# Substitutions in a minibinder against the PTS system fructose IIA component

A phenylalanine at the end of a helix marks this site on the target, the PTS system fructose IIA component from Selenomonas. Around it lie aliphatic, polar and acidic side chains, facing two helices of an 82-residue minibinder.

Target sequence: MFAIIVGTHGRLAEELLSSVEMIFGEVQNTAAVTFLPGEGPADITAKYEAVLEKLDTSGGVLFLVDIFGGTPYNAACRIVINNEQYGIVTGVSMPMLVDMANTQALDEGTDIRALMEKAASVGQKGIRLFHASAVNS

Starting binder: SDEELERILIEQYLEWLREVRARIESNIRRLRRRARRLAAAERRGDPEASRELRKTRRRLAQARRRLAHVSRAIEREERRLQ

Here is the predicted structure of the unmutated complex.
């Protein structure tokens, strides 16, 4: 089973997991990590390392972070570079997280690069558009 | 009309929920196939199969709980169309 770590500015990671559980039910082998005001890169790195000690990482680790180039992303990069079974996807969303939790439950082995591409694809497909012209044109 | 807009919005959310349900159902089918293979291996005396079968059954139970969660959400939204 691969582990999921959601890393974000503020408490967004915690709220994303809570919201997903409203619709999907309990999410296993997953942790939320926050980057709070007043913290620096060392603080979130320590938080990442703490959750890695608690999670089952034997099947790899997928980091789902808020924005490309932010501190949650950069701290995750420093961990991921040292392990070929780890990966990062940015732009975390509820559709992305639901899909990855469902994929995790199947536990058919982990190709982390395929998981990253699937997460990115689902995240993109979960962005939909609506405008009055679809109804009122 | 306001009624037409309401229906469109509900149907859009249902589309996504039904996709989630379909993925959970696919997981259940695959986990059931795995459990059958492991049960056969256990009967042949494979000691690893017993442990893997217990893990697979726990994951099936969880997937069924997730299916119930999503199905209730779908039913709630379908009632709004009536």
């Amino acid at each position: 089973m691969f582990a999921i770590i959601v890393g974000t500015h503020g408490r967004l990671a915690e709220e994303l997991l809570s919201s997903v559980e409203m619709i999907f039910g309990e999410v296993q082998n997953t942790a939320a990590v926050t980057f709070l005001p007043g913290e620096g890169p060392a603080d979130i790195t320590a938080k990442y390392e703490a959750v890695l000690e608690k999670l089952d990482t034997s099947g790899g680790v997928l980091f789902l972070v808020d924005i490309f180039g932010g501190t949650p992303y950069n701290a995750a990069c420093r961990i991921v570079i040292n392990n070929e079974q780890y990966g990062i996807v940015t732009g975390v969303s509820m559709p992305m997280l639901v899909d990855m939790a469902n994929t995790q439950a199947l536990d058919e082995g982990t190709d982390i690069r395929a998981l990253m591409e699937k997460a990115a694809s689902v995240g993109q497909k979960g962005i939909r558009l609506f405008h009055a012209s679809a109804v009122n044109s | 009309s306001d009624e037409e807009l309401e229906r469109i919005l509900i149907e859009q959310y249902l589309e996504w929920l039904r996709e989630v349900r379909a993925r959970i159902e696919s997981n259940i089918r695959r986990l059931r196939r795995r459990a059958r293979r492991l049960a056969a291996a256990e009967r042949r005396g494979d000691p690893e199969a017993s442990r893997e079968l217990r893990k697979t059954r726990r994951r099936l139970a969880q997937a069924r709980r997730r299916l119930a969660h999503v199905s209730r959400a779908i039913e709630r939204e379908e009632r709004r169309l009536q």

All complexes here are modelled, and every binding outcome is predicted from them, not measured. Each variant is compared with the parent sequence, meaning the best design up to that point.

## 1. Arg23Lys

Q: Explain whether the Arg23Lys variant is predicted to gain or lose affinity compared with the parent sequence.

A: It gains a great deal of predicted affinity and becomes the parent sequence. On binder helix 1, arginine forms a salt bridge with target Asp99 but sits near the positive target Lys118. Lysine keeps the bridge, avoids that close approach and adds a backbone hydrogen bond to target Asn102. Reduced repulsion probably helps, though contacts also shift elsewhere.

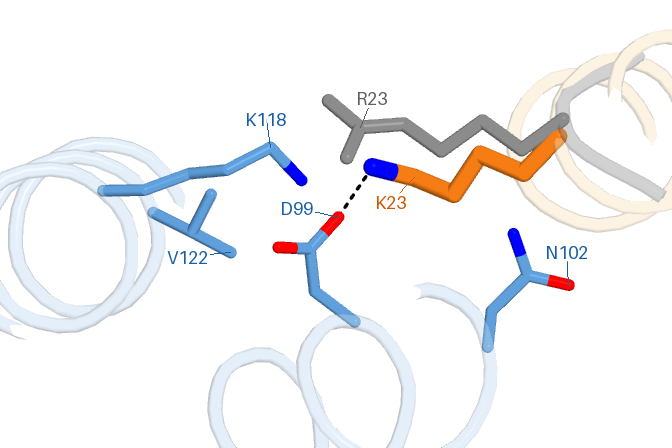
Arg23Lys, with the old side chain gray, the new one orange, and target Asp99, Asn102 and Lys118 blue. In every panel, a dashed line is a polar contact in that particular model; the description keeps to bonds found in a majority of the models.

## 2. Asn27Leu

Q: Does the Asn27Leu variant show enhanced predicted affinity over the parent sequence?

A: No, greatly diminished. This helix 1 asparagine hydrogen-bonds to both the backbone and side chain of target Asn102. Leucine rests against target Ala105 and Leu106, but nonpolar contact apparently cannot replace a closely fitting amide.

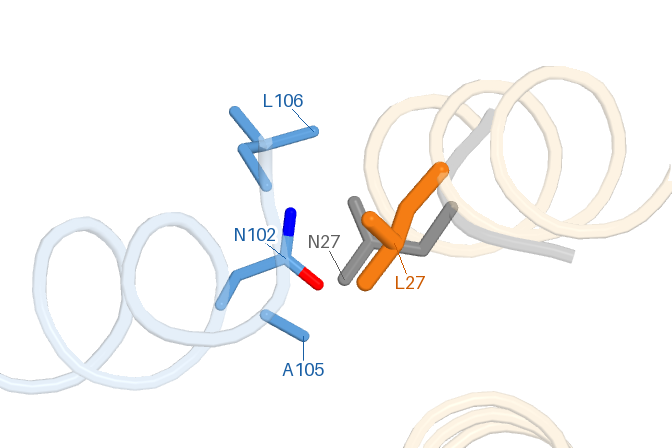
Asn27Leu beside target Asn102, Ala105 and Leu106.

## 3. Ala73Leu

Q: Is modelled binding worse or better with Ala73Leu?

A: Better, and the substitution is kept. Alanine on helix 2 makes no lasting target contact, whereas leucine reaches target Ile23, plausibly burying more hydrophobic surface.

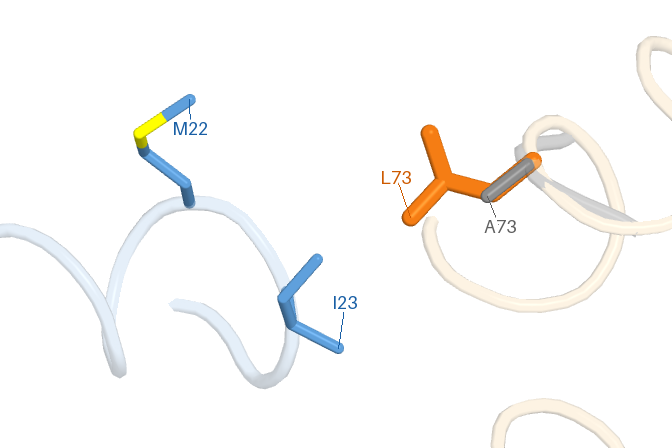
Ala73Leu with target Met22 and Ile23.

## 4. Arg30Lys

Q: Does Arg30Lys reduce the binder's predicted affinity?

A: No, it leaves it about as is, and the parent sequence stands. Both side chains lie against target Leu106 from helix 1, but lysine lacks the salt bridge to target Glu108. That bridge seems dispensable, perhaps because binder Arg34 also pairs with this glutamate.

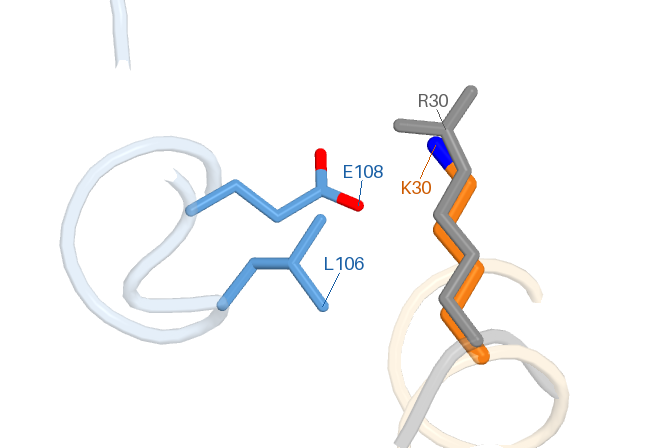
Arg30Lys near target Leu106 and Glu108.

## 5. Arg66Asn

Q: Explain whether the Arg66Asn variant is expected to gain or lose affinity.

A: It loses predicted affinity. Arginine on helix 2 lies against target Phe24 and hydrogen-bonds to the backbone of target Glu26. Asparagine preserves both contacts and adds a bond to the target Phe24 backbone, so the contacts alone do not explain the loss. Arginine's length or positive charge may matter.

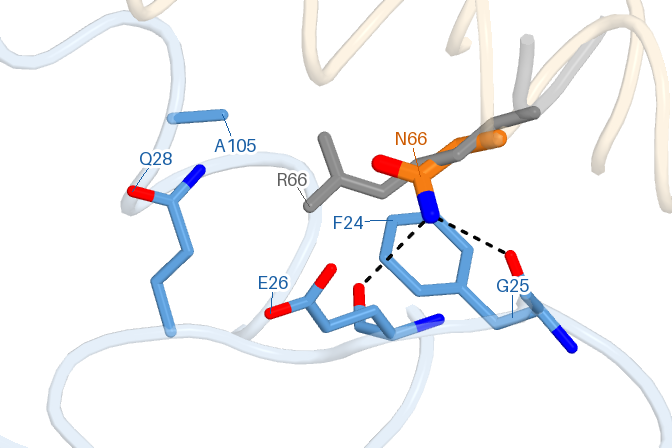
Arg66Asn among target Phe24, Gly25, Glu26 and Gln28.

## 6. Ile24Gln

Q: Does the Ile24Gln variant show enhanced computed affinity over the parent sequence?

A: No, diminished. Isoleucine on helix 1 nestles against target Phe24. Glutamine instead hydrogen-bonds to target Asn102, while binder Lys23 loses its own bond to that residue. Giving up hydrophobic packing appears to be a poor trade.

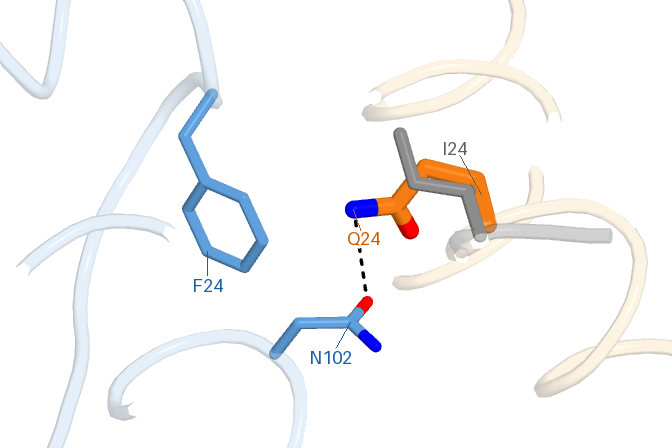
Ile24Gln with target Phe24 and Asn102.

## 7. Glu15Gln/Lys23His/Arg30Ile

Q: Is predicted binding worse or better with Glu15Gln/Lys23His/Arg30Ile?

A: Worse. These helix 1 substitutions remove salt bridges to target Arg128, Asp99 and Glu108, respectively. The histidine leans on target Asn102, and the isoleucine maintains contact with target Leu106. Lost charge pairing is a likely cause, but no single substitution can be blamed.

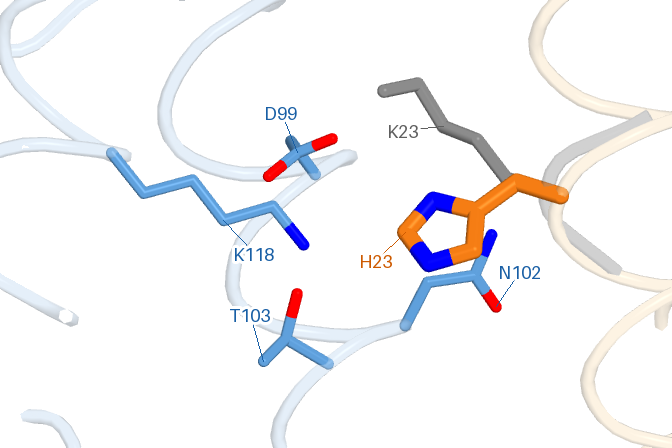
Lys23His beside target Asp99, Asn102, Thr103 and Lys118.

## 8. Leu5Met/Arg59Gln/Arg66Glu

Q: Does Leu5Met/Arg59Gln/Arg66Glu reduce the binder's modelled affinity?

A: Yes, it reduces it sharply. On helix 1, methionine meets target Phe130 more fully than leucine. On helix 2, glutamine exchanges a salt bridge with target Asp107 for a hydrogen bond to the target Ala105 backbone. Glutamate still touches target Phe24 but loses the bond to the target Glu26 backbone. A more negative helix may suit these acidic surroundings poorly, though the three effects are not separated.

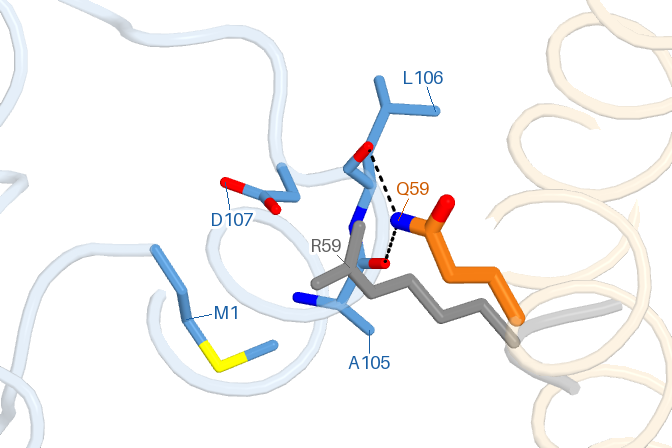
Arg59Gln near target Met1, Ala105, Leu106 and Asp107.

## 9. Glu42Ala

Q: Explain whether the Glu42Ala variant is predicted to gain or lose affinity.

A: Neither; predicted affinity is roughly conserved, and the substitution is not kept. This helix 1 position has no persistent target contact with either side chain, which probably accounts for its tolerance.

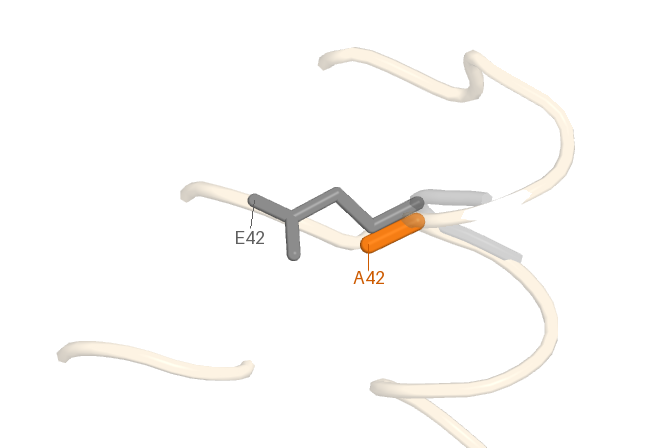
Glu42Ala, with no target residue near enough to draw.

## 10. Trp16Tyr/Arg33Ala/Arg59Asn

Q: Does the Trp16Tyr/Arg33Ala/Arg59Asn variant show enhanced predicted affinity over the parent sequence?

A: Yes, enhanced, and all three substitutions carry forward. Tryptophan on helix 1 presses against target Ile23 and Val98, which tyrosine only grazes. Binder position 33 stays off the interface, and the asparagine gives up the salt bridge to target Asp107.

Elsewhere, binder Tyr13 now reaches target Ile23, and binder Arg66 hydrogen-bonds to target Gln28. These indirect gains may outweigh the local losses, but the credit belongs to the combination.

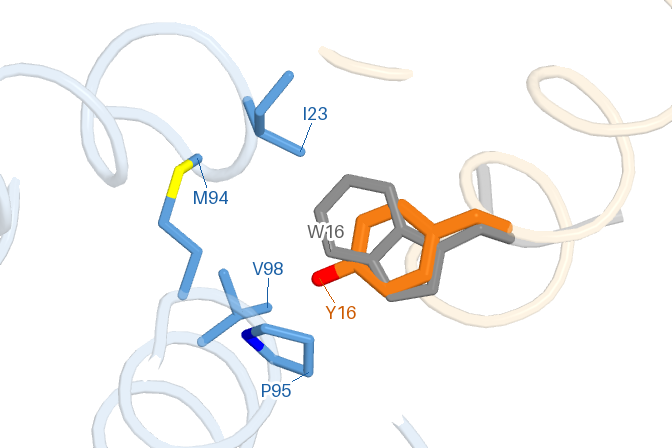
Trp16Tyr among target Ile23, Met94, Pro95 and Val98.

## 11. Arg66Ser

Q: Is computed binding worse or better with Arg66Ser?

A: Worse. Serine touches target Phe24 and bonds to its backbone, but loses arginine's hydrogen bonds to target Glu26 and Gln28. Binder Tyr13 also leaves target Ile23. As with asparagine, a short neutral side chain seems an inadequate replacement.

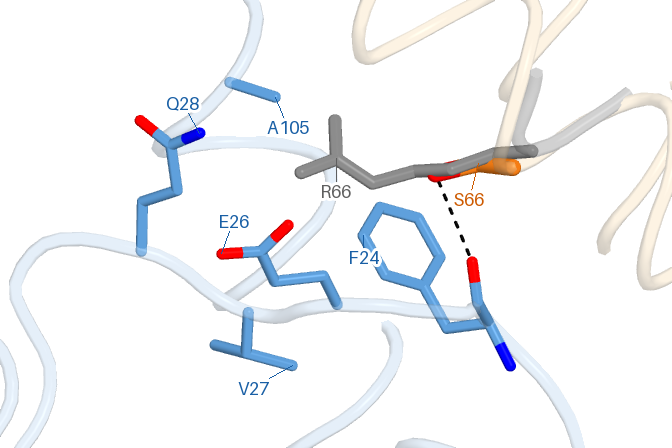
Arg66Ser with target Phe24, Glu26 and Gln28.

## 12. Lys23Tyr

Q: Does Lys23Tyr reduce the binder's expected affinity?

A: Yes, by a wide margin. Tyrosine lies against target Asn102 and hydrogen-bonds to target Thr103 and Lys118. These additions apparently cannot offset losing the salt bridge to target Asp99 and the backbone hydrogen bond to target Asn102.

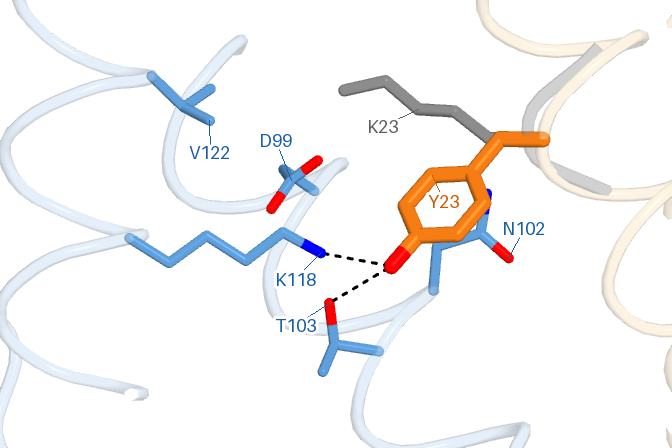
Lys23Tyr among target Asp99, Asn102, Thr103 and Lys118.

## 13. Lys23Thr

Q: Explain whether the Lys23Thr variant is computed to gain or lose affinity.

A: It suffers a large loss of predicted affinity. Threonine touches target Asn102 but forfeits the same bridge and hydrogen bond as tyrosine. Since small and large replacements both fare badly, the missing lysine interactions are a likelier cause than bulk.

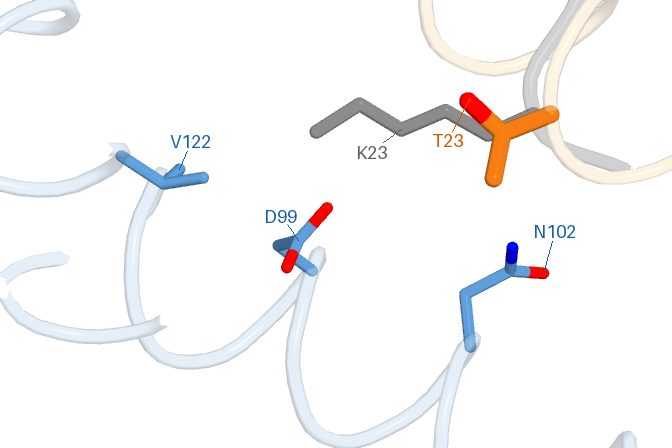
Lys23Thr near target Asp99, Asn102 and Val122.

## 14. Leu5Met

Q: Does the Leu5Met variant show enhanced modelled affinity over the parent sequence?

A: No, comparable, so leucine stays. It only brushes target Phe130 and Val135, and methionine's fuller contact with that phenylalanine brings no clear benefit. This suggests that the helix 2 substitutions drive the loss in variant 8, although the parent sequence differs.

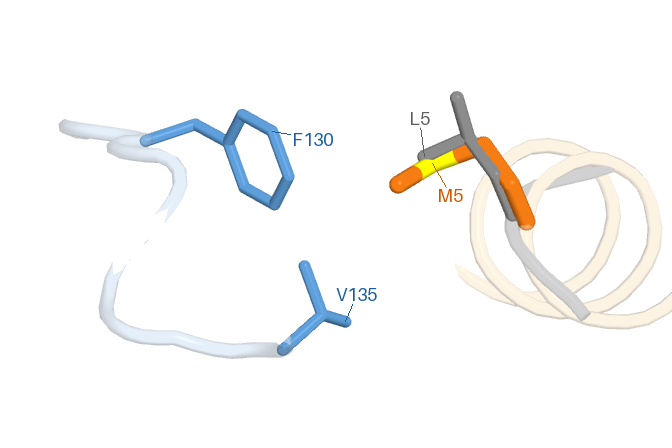
Leu5Met beside target Phe130 and Val135.

## 15. Asn27His

Q: Is predicted binding worse or better with Asn27His?

A: Much worse. Histidine retains asparagine's hydrogen bonds to target Asn102 and its contact with target Leu106, so its own contacts do not explain the drop. However, binder Lys23 and Arg66 lose hydrogen bonds to target Asn102 and Gln28, respectively. The larger ring may disturb how the helices sit.

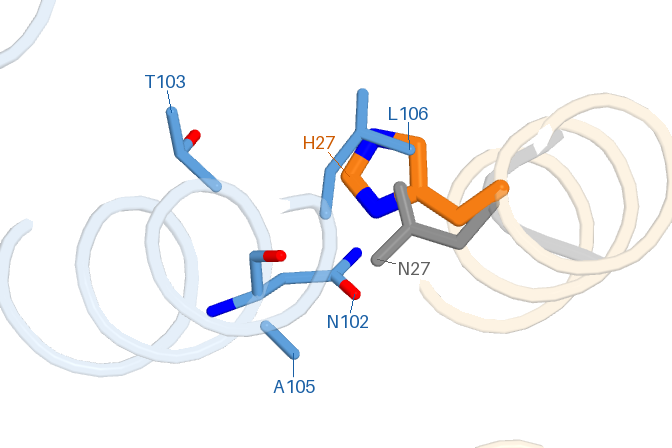
Asn27His with target Asn102, Thr103, Ala105 and Leu106.

## 16. Ile24Gln

Q: In the current parent sequence, does Ile24Gln reduce predicted affinity?

A: Yes, it reduces it here too. Glutamine now hydrogen-bonds to the target Phe24 backbone, but isoleucine's packing against that residue is again lost, as is the bond between binder Lys23 and target Asn102. Neither polar partner compensates, suggesting that this position needs a hydrophobic side chain.

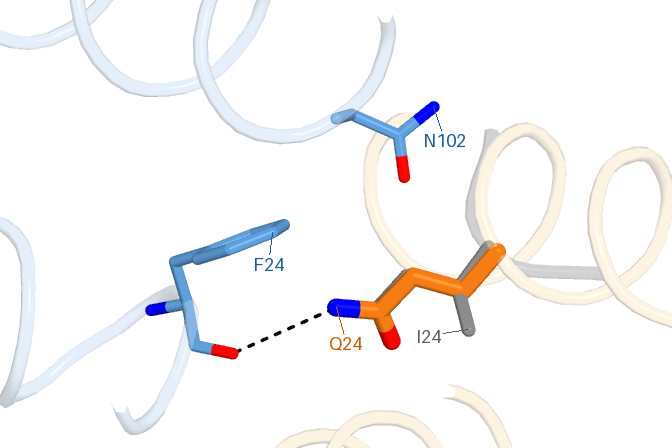
Ile24Gln beside target Phe24 and Asn102.

## 17. His69Asn

Q: Explain whether the His69Asn variant is predicted to gain or lose affinity.

A: It loses predicted affinity. Histidine on helix 2 hydrogen-bonds to the backbone of target Met22; asparagine does too, and adds a bond to the target Ile23 backbone. Yet binder Tyr13 and Leu17 both part from target Ile23, and binder Arg66 releases target Gln28. Those losses probably cost more than the new bond provides.

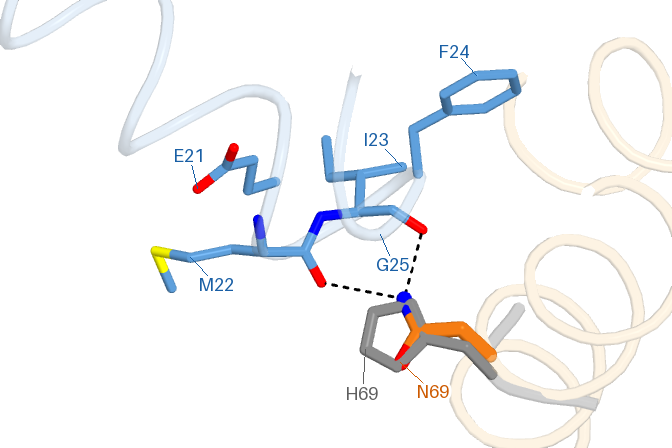
His69Asn near target Met22, Ile23, Phe24 and Gly25.

## The resulting design and the target's preferences

The best design overall is variant 10, which carries Trp16Tyr/Arg23Lys/Arg33Ala/Arg59Asn/Ala73Leu. It is predicted to bind far better than the starting binder, and its interface is modelled with confidence.

Final binder: SDEELERILIEQYLEYLREVRAKIESNIRRLRARARRLAAAERRGDPEASRELRKTRRNLAQARRRLAHVSRLIEREERRLQ

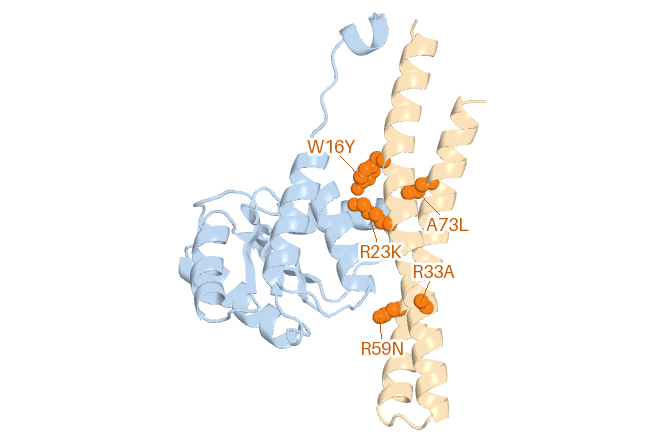
The final complex, with the target pale blue, the binder pale orange and side chains that differ from the start as orange spheres.

On binder helix 1, the predictions favor lysine at 23 to pair with target Asp99, hydrophobic isoleucine at 24 against target Phe24, and compact asparagine at 27 to hydrogen-bond with target Asn102. On helix 2, they favor long, positive arginine at 66 across target Phe24, Glu26 and Gln28, histidine at 69 by the target Met22 backbone, and leucine at 73 against target Ile23. Binder Tyr16, Ala33 and Asn59 are supported only as a group, while Leu5Met, Arg30Lys and Glu42Ala each make little difference.

The predictions argue against neutral residues or arginine at binder position 23, polar glutamine at 24, leucine or histidine at 27, short neutral side chains at 66, and asparagine at 69. They also caution against adding a hydrogen bond at the expense of existing packing or charge pairing.